# Substitutions in a minibinder against an actinomycete ester cyclase

An arginine projects from a helix of the target, an ester cyclase from Actinomycetes, putting a positive charge into a site that also offers a proline- and alanine-containing loop, two glutamates and several leucines. Facing it is a 64-residue helical minibinder.

Target sequence: MTTGSTASERNRLHLDLGHKGTTLNRESALRLMEHFLAAYNEGEPKHLDHCLHPDYRHPNPAAERGIEGMRAAVRRWAASVEDLRLTLDDLVVEGDKVVARMTFSGRQVGTILGIPPSGERFSVGLIDIFLVEDGLFARHWDQMDLLGLHRQLGALPA

Starting binder: SREMFEKLKKQVLEAAEDVDDNEEAGAIMKKVFKDNNAPDNENAIMEIFSIWQAEQVIKQALSQ

The two are predicted to dock like this:
């Protein structure tokens, strides 16, 4: 059975545009970020299929190429954080790179980074730098306010 | 298994204790998993790497 959506409505979602070597600009970068944010905010790793390159290179060199490492990360965060919210605060596009300054927040209900469940709410900054290849995020580098996270979750040494 | 996860985590954190480069830490992690004949488990790999990374950040911040 084919989908019941009209072709023009599905085409306005622009899945193929993020995929087909669209010239990187602010508009196309925002469309990629929409999918990336949705993966976390909806707890649904399938959104990553619309913004990550199939040969995605994870910042952890021990991880295999592909999207699965990032899907696992989405599942882990979604299972451990209630009311999870990832918001885009700033976006810079230059050349083949997208810099996303974000805020990551929620309530810790599961183990995070080896920290036992605390029940505490947290809100921390996160910056990702994405390299774009073939119109999709092909790898990233990131920095999260891990000191702030540990402090807010009560996990700093006394 | 949980017992294997804790073993791998301990070995990675010990072997990469003084490393501050992600590529070098990744190589150490690969070796630890290989030496233990550990199954290729993306969840374990990702979780242990994130723990290592957080520990390096905390250690550096507290040393100042």
């Amino acid at each position: 059975m084919t989908t019941g959506s009209t072709a023009s409505e599905r085409n306005r979602l622009h899945l193929d545009l993020g995929h087909k070597g669209t010239t990187l600009n602010r508009e196309s970068a925002l469309r990629l970020m929409e999918h990336f944010l949705a993966a976390y905010n909806e707890g649904e790793p399938k959104h990553l299929d619309h913004c990550l390159h199939p040969d995605y290179r994870h910042p952890n060199p021990a991880a295999e190429r592909g999207i699965e490492g990032m899907r696992a990360a989405v599942r882990r965060w979604a299972a451990s954080v209630e009311d999870l919210r990832l918001t885009l605060d700033d976006l810079v596009v230059e050349g083949d790179k997208v810099v996303a300054r974000m805020t990551f927040s929620g309530r810790q209900v599961g183990t995070i980074l080896g920290i036992p469940p605390s029940g505490e709410r947290f809100s921390v900054g996160l910056i990702d730098i994405f390299l774009v290849e073939d119109g999709l995020f092909a790898r990233h580098w990131d920095q999260m306010d891990l000191l702030g996270l540990h402090r807010q979750l009560g996990a700093l040494p006394a | 298994s949980r017992e294997m996860f804790e073993k791998l985590k301990k070995q990675v954190l010990e072997a990469a204790e003084d490393v501050d480069d992600n590529e070098e830490a990744g190589a150490i992690m690969k070796k630890v998993f290989k030496d233990n004949n550990a199954p290729d488990n993306e969840n374990a790999i990702m979780e242990i790497f994130s723990i290592w990374q957080a520990e390096q950040v905390i250690k550096q911040a507290l040393s100042q």

All structures and binding changes here are computed, not measured. Each variant carries one substitution in the parent, meaning the best binder so far.

## Glu47→Trp

Relative to the parent, Glu47→Trp is predicted to weaken the association. Glu47, on binder helix 3, lies against that arginine, target Arg76, whose charge complements its own. The tryptophan variant cannot be placed reliably, so its contacts are unknown.

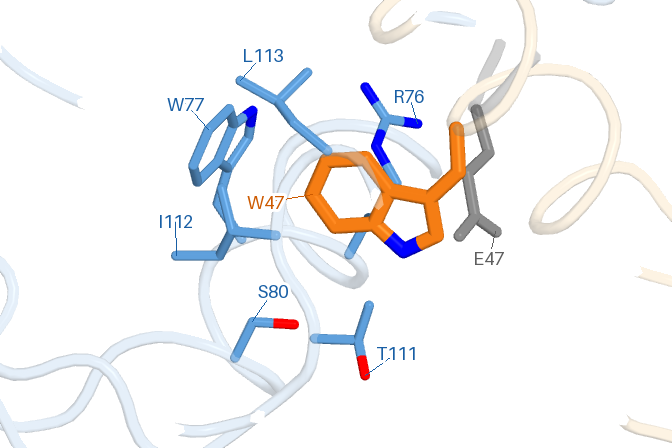
Glu47→Trp near target Arg76, Trp77 and Leu113, with the old side chain gray, the new one orange and target residues blue. Only one of the repeated predictions is pictured each time, with dashes for its possible hydrogen bonds; the discussion ignores those that don't recur across predictions.

## Glu42→Asp

The computed verdict on Glu42→Asp is roughly neutral for binding. Glu42, on helix 3, hydrogen-bonds to the backbone of target Glu64 while sitting near its negative charge. The shorter aspartate keeps that charge pairing and loses the bond, apparently at little cost. The parent stays.

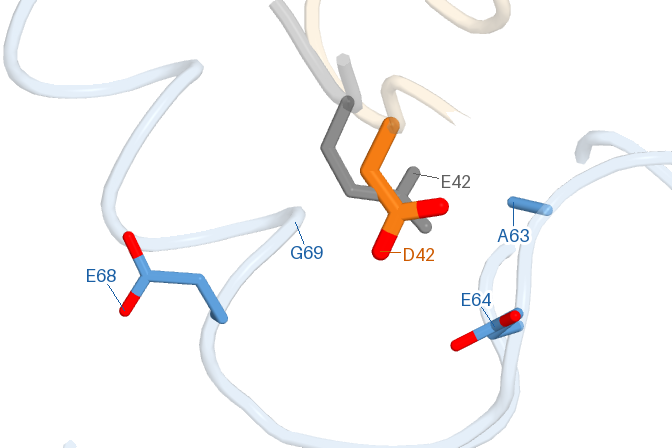
Glu42→Asp beside target Ala63, Glu64 and Glu68.

## Glu42→Leu

Against the parent, Glu42→Leu is predicted to make a poorer binder. Leucine removes the like charge near target Glu64, yet no dependable bound arrangement emerges. Since aspartate is tolerated, the position may prefer a polar side chain.

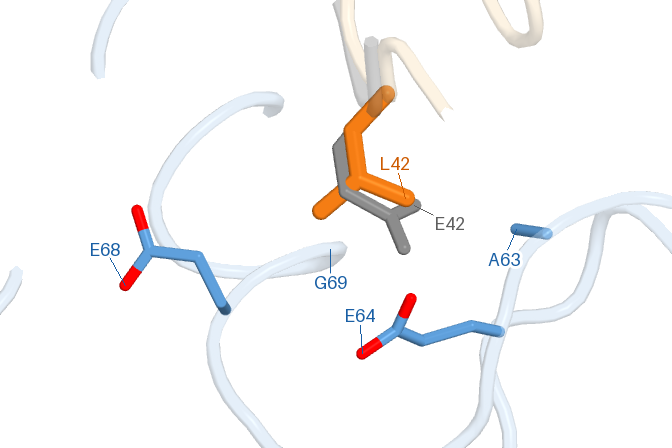
Glu42→Leu with target Glu64, Glu68 and Gly69.

## Ala54→Ile

Once Ala54→Ile is introduced, the modelled interaction weakens. Ala54, on helix 3, only grazes target Leu113, Leu146 and His150, which can look like a gap to fill. The variant's placement is uncertain, but a branched side chain may need more room than there is.

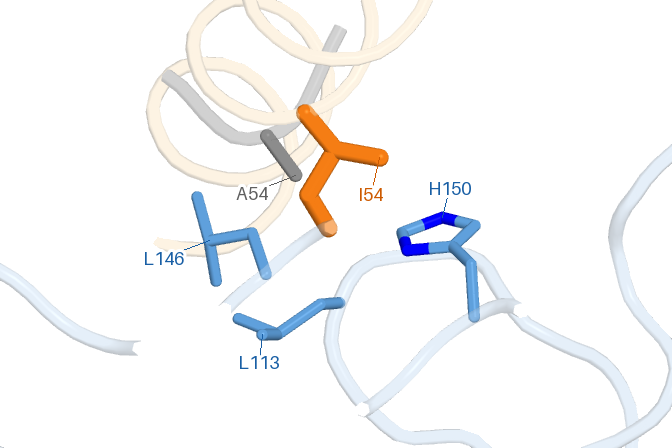
Ala54→Ile among target Leu113, Leu146 and His150.

## Glu47→Tyr

The Glu47→Tyr variant is predicted to be strongly detrimental. It gives up the glutamate resting on target Arg76 and has no trustworthy pose. With both aromatics faring poorly, lost charge complementarity or added bulk could be responsible.

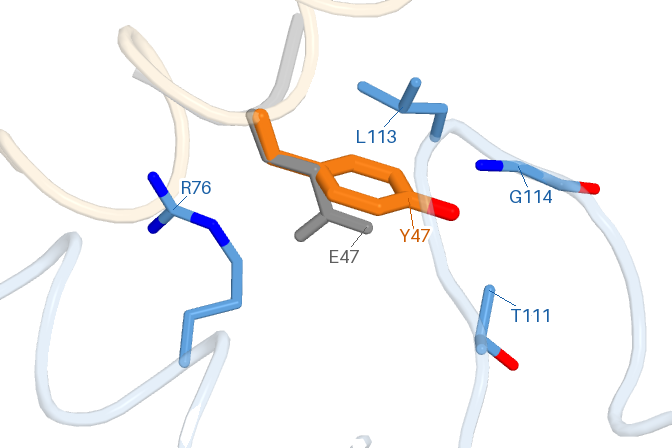
Glu47→Tyr laid onto the parent's pose, near target Arg76, Thr111 and Leu113.

## Ile58→Phe

Compared with the parent, Ile58→Phe weakens the predicted association. Ile58, on helix 3, nestles among target Leu147, His150 and Leu156. Phenylalanine is also hydrophobic, but its rigid ring may fit this patch badly; the model offers no reliable geometry to check.

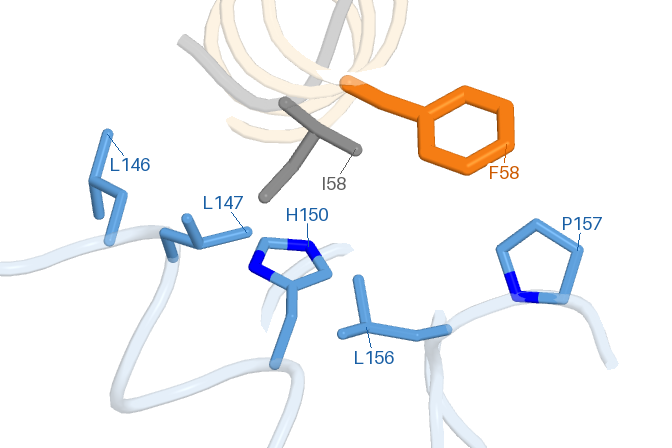
Ile58→Phe against target Leu147, His150 and Leu156.

## Ser50→Glu

Ser50→Glu is computed to be strongly stabilizing for binding. Ser50, on helix 3, merely brushes target Leu113, whereas glutamate reaches target Arg76 and forms a salt bridge. The combination of length and opposite charge probably explains the gain. This variant becomes the parent.

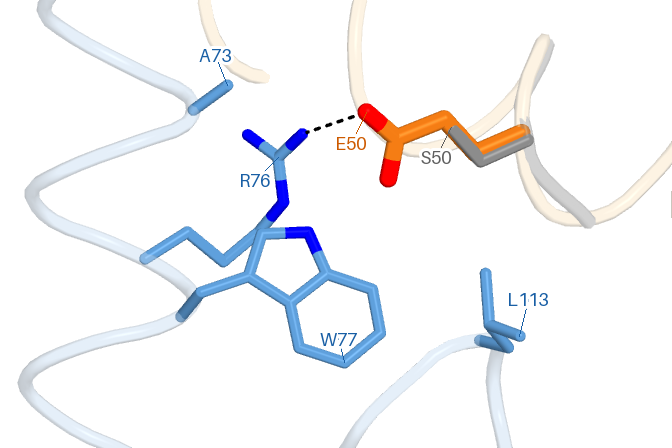
Ser50→Glu with target Arg76, Trp77 and Leu113.

## Asn43→Trp

Against the new parent, Asn43→Trp is expected to give a much poorer binder. Asn43, on helix 3, has only glancing contact with target Ala72 and Arg76 in this parent. Tryptophan leans on Arg76 and binder Glu42 picks up target Arg65, but binder Glu23 loses target Pro61 and binder Ile58 loses target Leu147. Such scattered losses suggest that the ring shifts the whole binder.

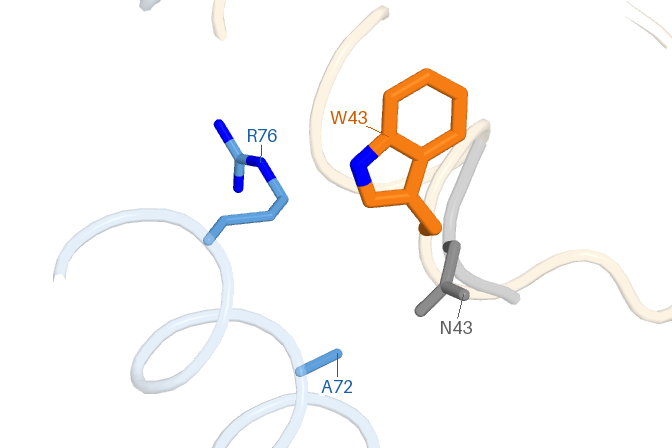
Asn43→Trp beside target Ala72 and Arg76.

## Ile51→Trp

With Ile51→Trp in place, the predicted interaction weakens sharply. Ile51, on helix 3, rests on target loop residues Leu113 and Gly114; tryptophan keeps Gly114 but trades Leu113 for Thr111. Neighbouring binder residues gain contacts, while binder Ile58 leaves target Leu147 and His150, and binder Glu23 leaves target Pro61. The extra bulk seems to unseat the helix.

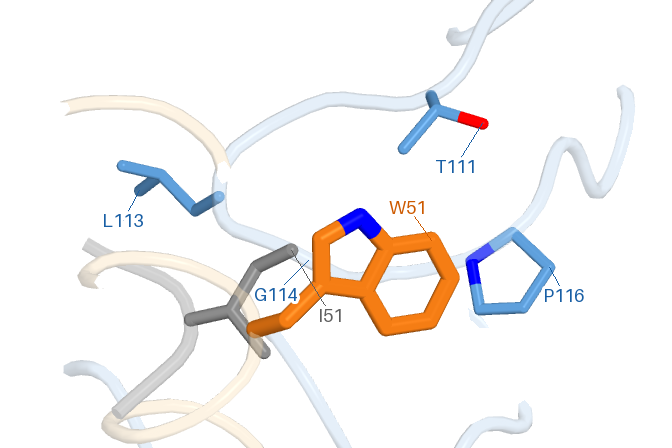
Ile51→Trp at target Thr111, Leu113 and Gly114.

## Ile45→Lys

The Ile45→Lys variant comes out as beneficial in the model. Ile45, on helix 3, sits against target Ala62 and hydrogen-bonds through its backbone to target Asn60. Lysine hardly reaches Ala62, but binder Met46 now supplies a backbone bond to Asn60, and binder Asn43 settles against target Ala72 and Arg76. This rearrangement may outweigh the contacts that helix 2 loses with target Pro61 and Ala62. Lys45 is carried forward with Glu50.

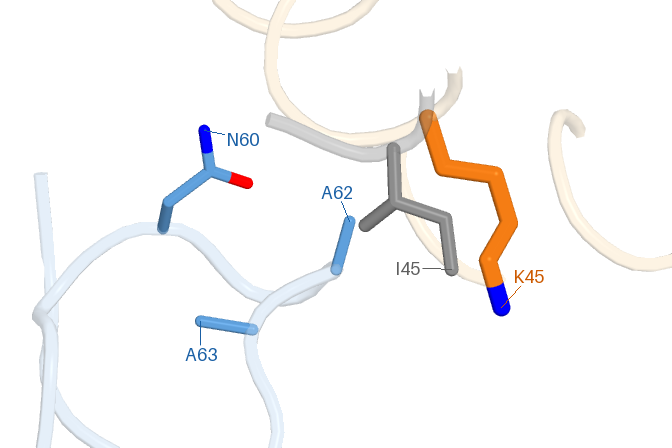
Ile45→Lys near target Asn60, Ala62 and Ala63.

## Ile51→Ala

Relative to this parent, Ile51→Ala loosens the computed association. Alanine loses target Leu113 and scarcely meets Gly114. Nearby binder residues gain contacts, but binder Ile58 again parts from target Leu147 and His150. As both larger and smaller replacements do this, isoleucine may act as a spacer that sets the lie of the helix.

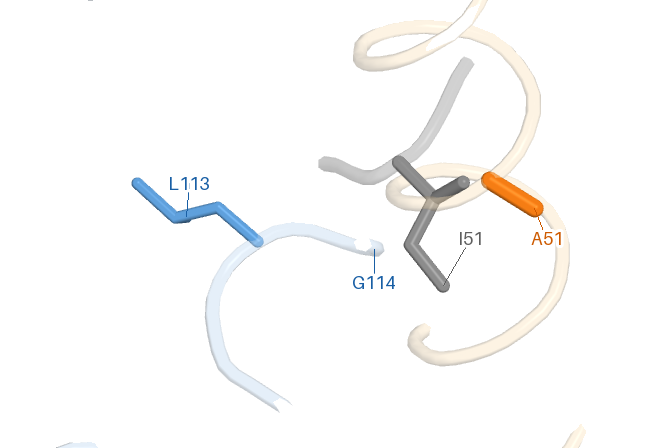
Ile51→Ala facing target Leu113 and Gly114.

## Phe49→Leu

The prediction for Phe49→Leu is that it destabilizes binding. Phe49, on helix 3, covers target Asn60 and Pro61; leucine keeps both and adds Ala62, so the local contacts do not explain the result. Among several shifts elsewhere, binder Asn43 loses its hydrogen bond and packing with target Arg76, which may contribute.

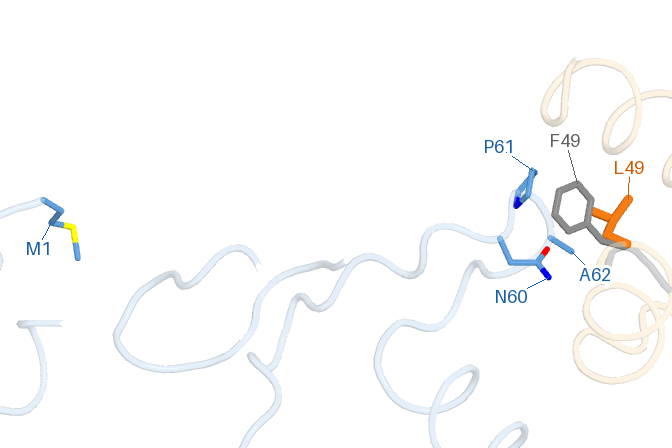
Phe49→Leu over target Asn60, Pro61 and Ala62.

## Leu62→Met

Against the parent, Leu62→Met is predicted to leave binding about unchanged. Both side chains meet target Pro157 from the end of helix 3, suggesting that either medium-sized hydrophobic group will serve. Leucine stays.

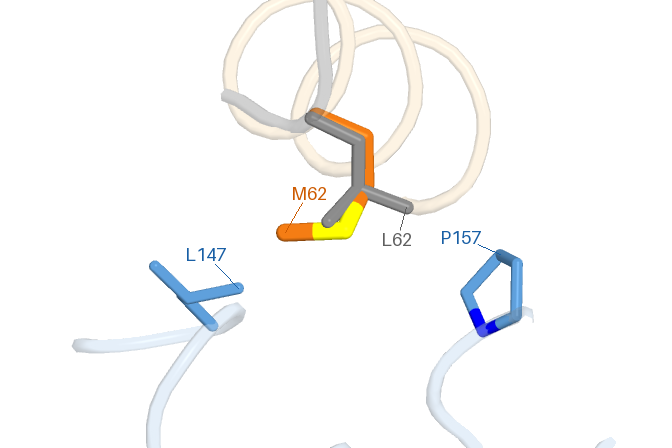
Leu62→Met with target Leu147 and Pro157.

## Gln53→Trp

Once Gln53→Trp is introduced, the computed interaction weakens. Gln53, on helix 3, has no lasting target contact, while tryptophan reaches target Leu146. Binder Lys30 and Glu42 also gain contacts, but binder Asn43 disengages from target Ala72 and Arg76. The new packing may cost more around the arginine than it returns.

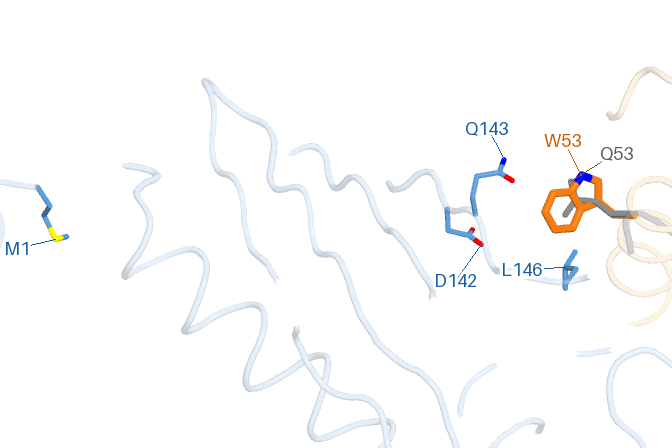
Gln53→Trp near target Asp142, Gln143 and Leu146.

## Asn22→Glu

The model finds the Asn22→Glu variant essentially inconsequential. This helix 2 position only skims target Pro61 with either side chain, and the added charge finds no partner. The parent is retained.

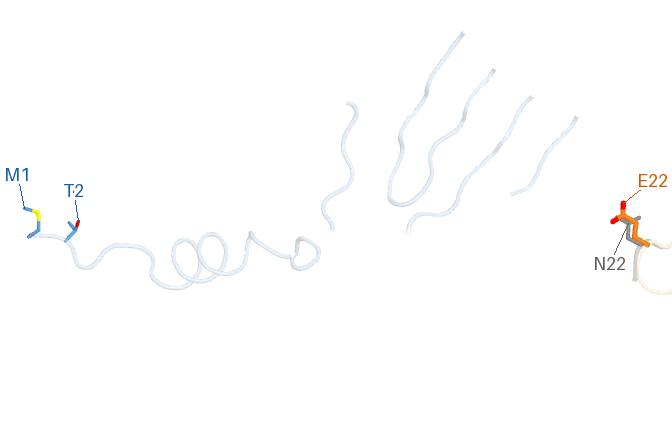
Asn22→Glu with target Met1 and Thr2.

## Asn22→Ser

Relative to the parent, Asn22→Ser does not appreciably alter the predicted association. Serine has the same marginal contact with target Pro61, consistent with a position at the rim of the interface. Asparagine stays.

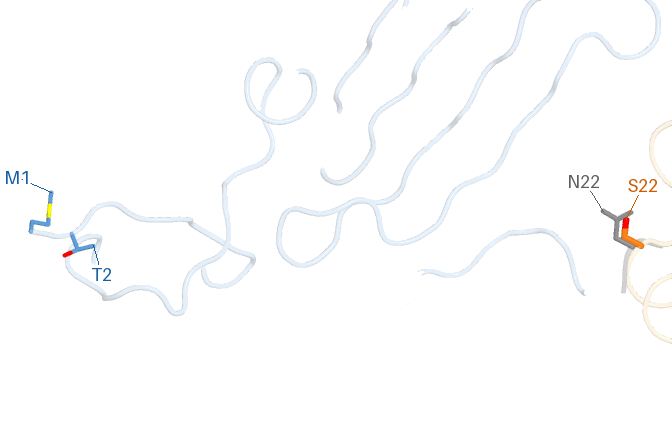
Asn22→Ser with target Met1 and Thr2.

## Met29→Val

The computed verdict on Met29→Val is stabilizing for binding. Met29, on helix 2, presses on target Ala62, which valine only just reaches. Binder Lys30 gains a hydrogen bond to the backbone of target Pro61, and binder Glu50 gains one to target Asn60. The shorter side chain plausibly lets the binder settle against this loop. Val29 is kept.

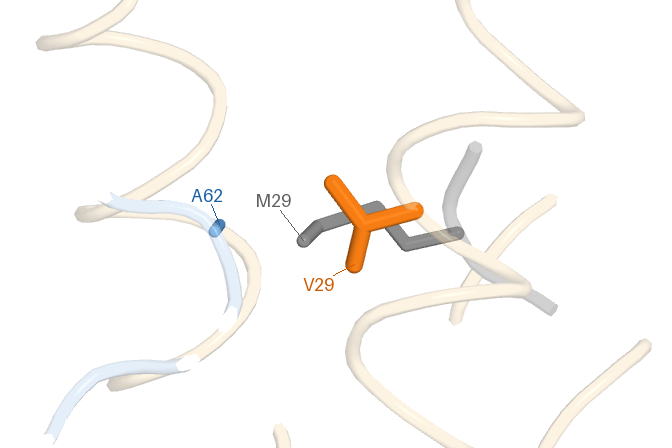
Met29→Val beside target Ala62.

## The design with Met29→Val, Ile45→Lys and Ser50→Glu

The best design combines these three substitutions and is predicted to bind far better than the start, with a confidently modelled interface. In this complex, binder Lys45 also forms a salt bridge with target Glu64, a contact not seen when the lysine first enters.

Final binder: SREMFEKLKKQVLEAAEDVDDNEEAGAIVKKVFKDNNAPDNENAKMEIFEIWQAEQVIKQALSQ

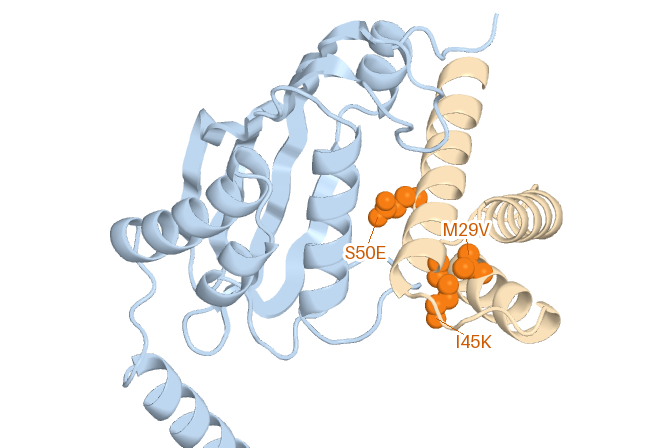
The whole final complex, with the target pale blue, the binder pale orange and side chains that differ from the start as orange spheres.

## What this target wants from a binder

The predictions favor an interface carried by helix 3, with polar side chains around target Arg76. Binder Glu50 provides the salt bridge and the largest predicted gain, supported by Glu47 and Asn43. Along the target loop from Asn60 to Glu64, they favor an acidic residue at binder position 42, lysine at 45, phenylalanine at 49 and a compact valine at 29. Binder Met46 packs broadly here, though no variant tests it.

Farther along, the models prefer aliphatic side chains of matching size: binder Ile51 on target Leu113 and Gly114, a small Ala54, and Ile58 against target Leu147, His150 and Leu156. Binder positions 22 and 62 tolerate the replacements tried.

The predictions argue against new aromatic rings at binder positions 43, 47, 51, 53 and 58, leucine at 42 or 49, shrinking 51 and enlarging 54. Judge any new contact by what it does to the rest of the helix, especially around target Arg76 and Leu147.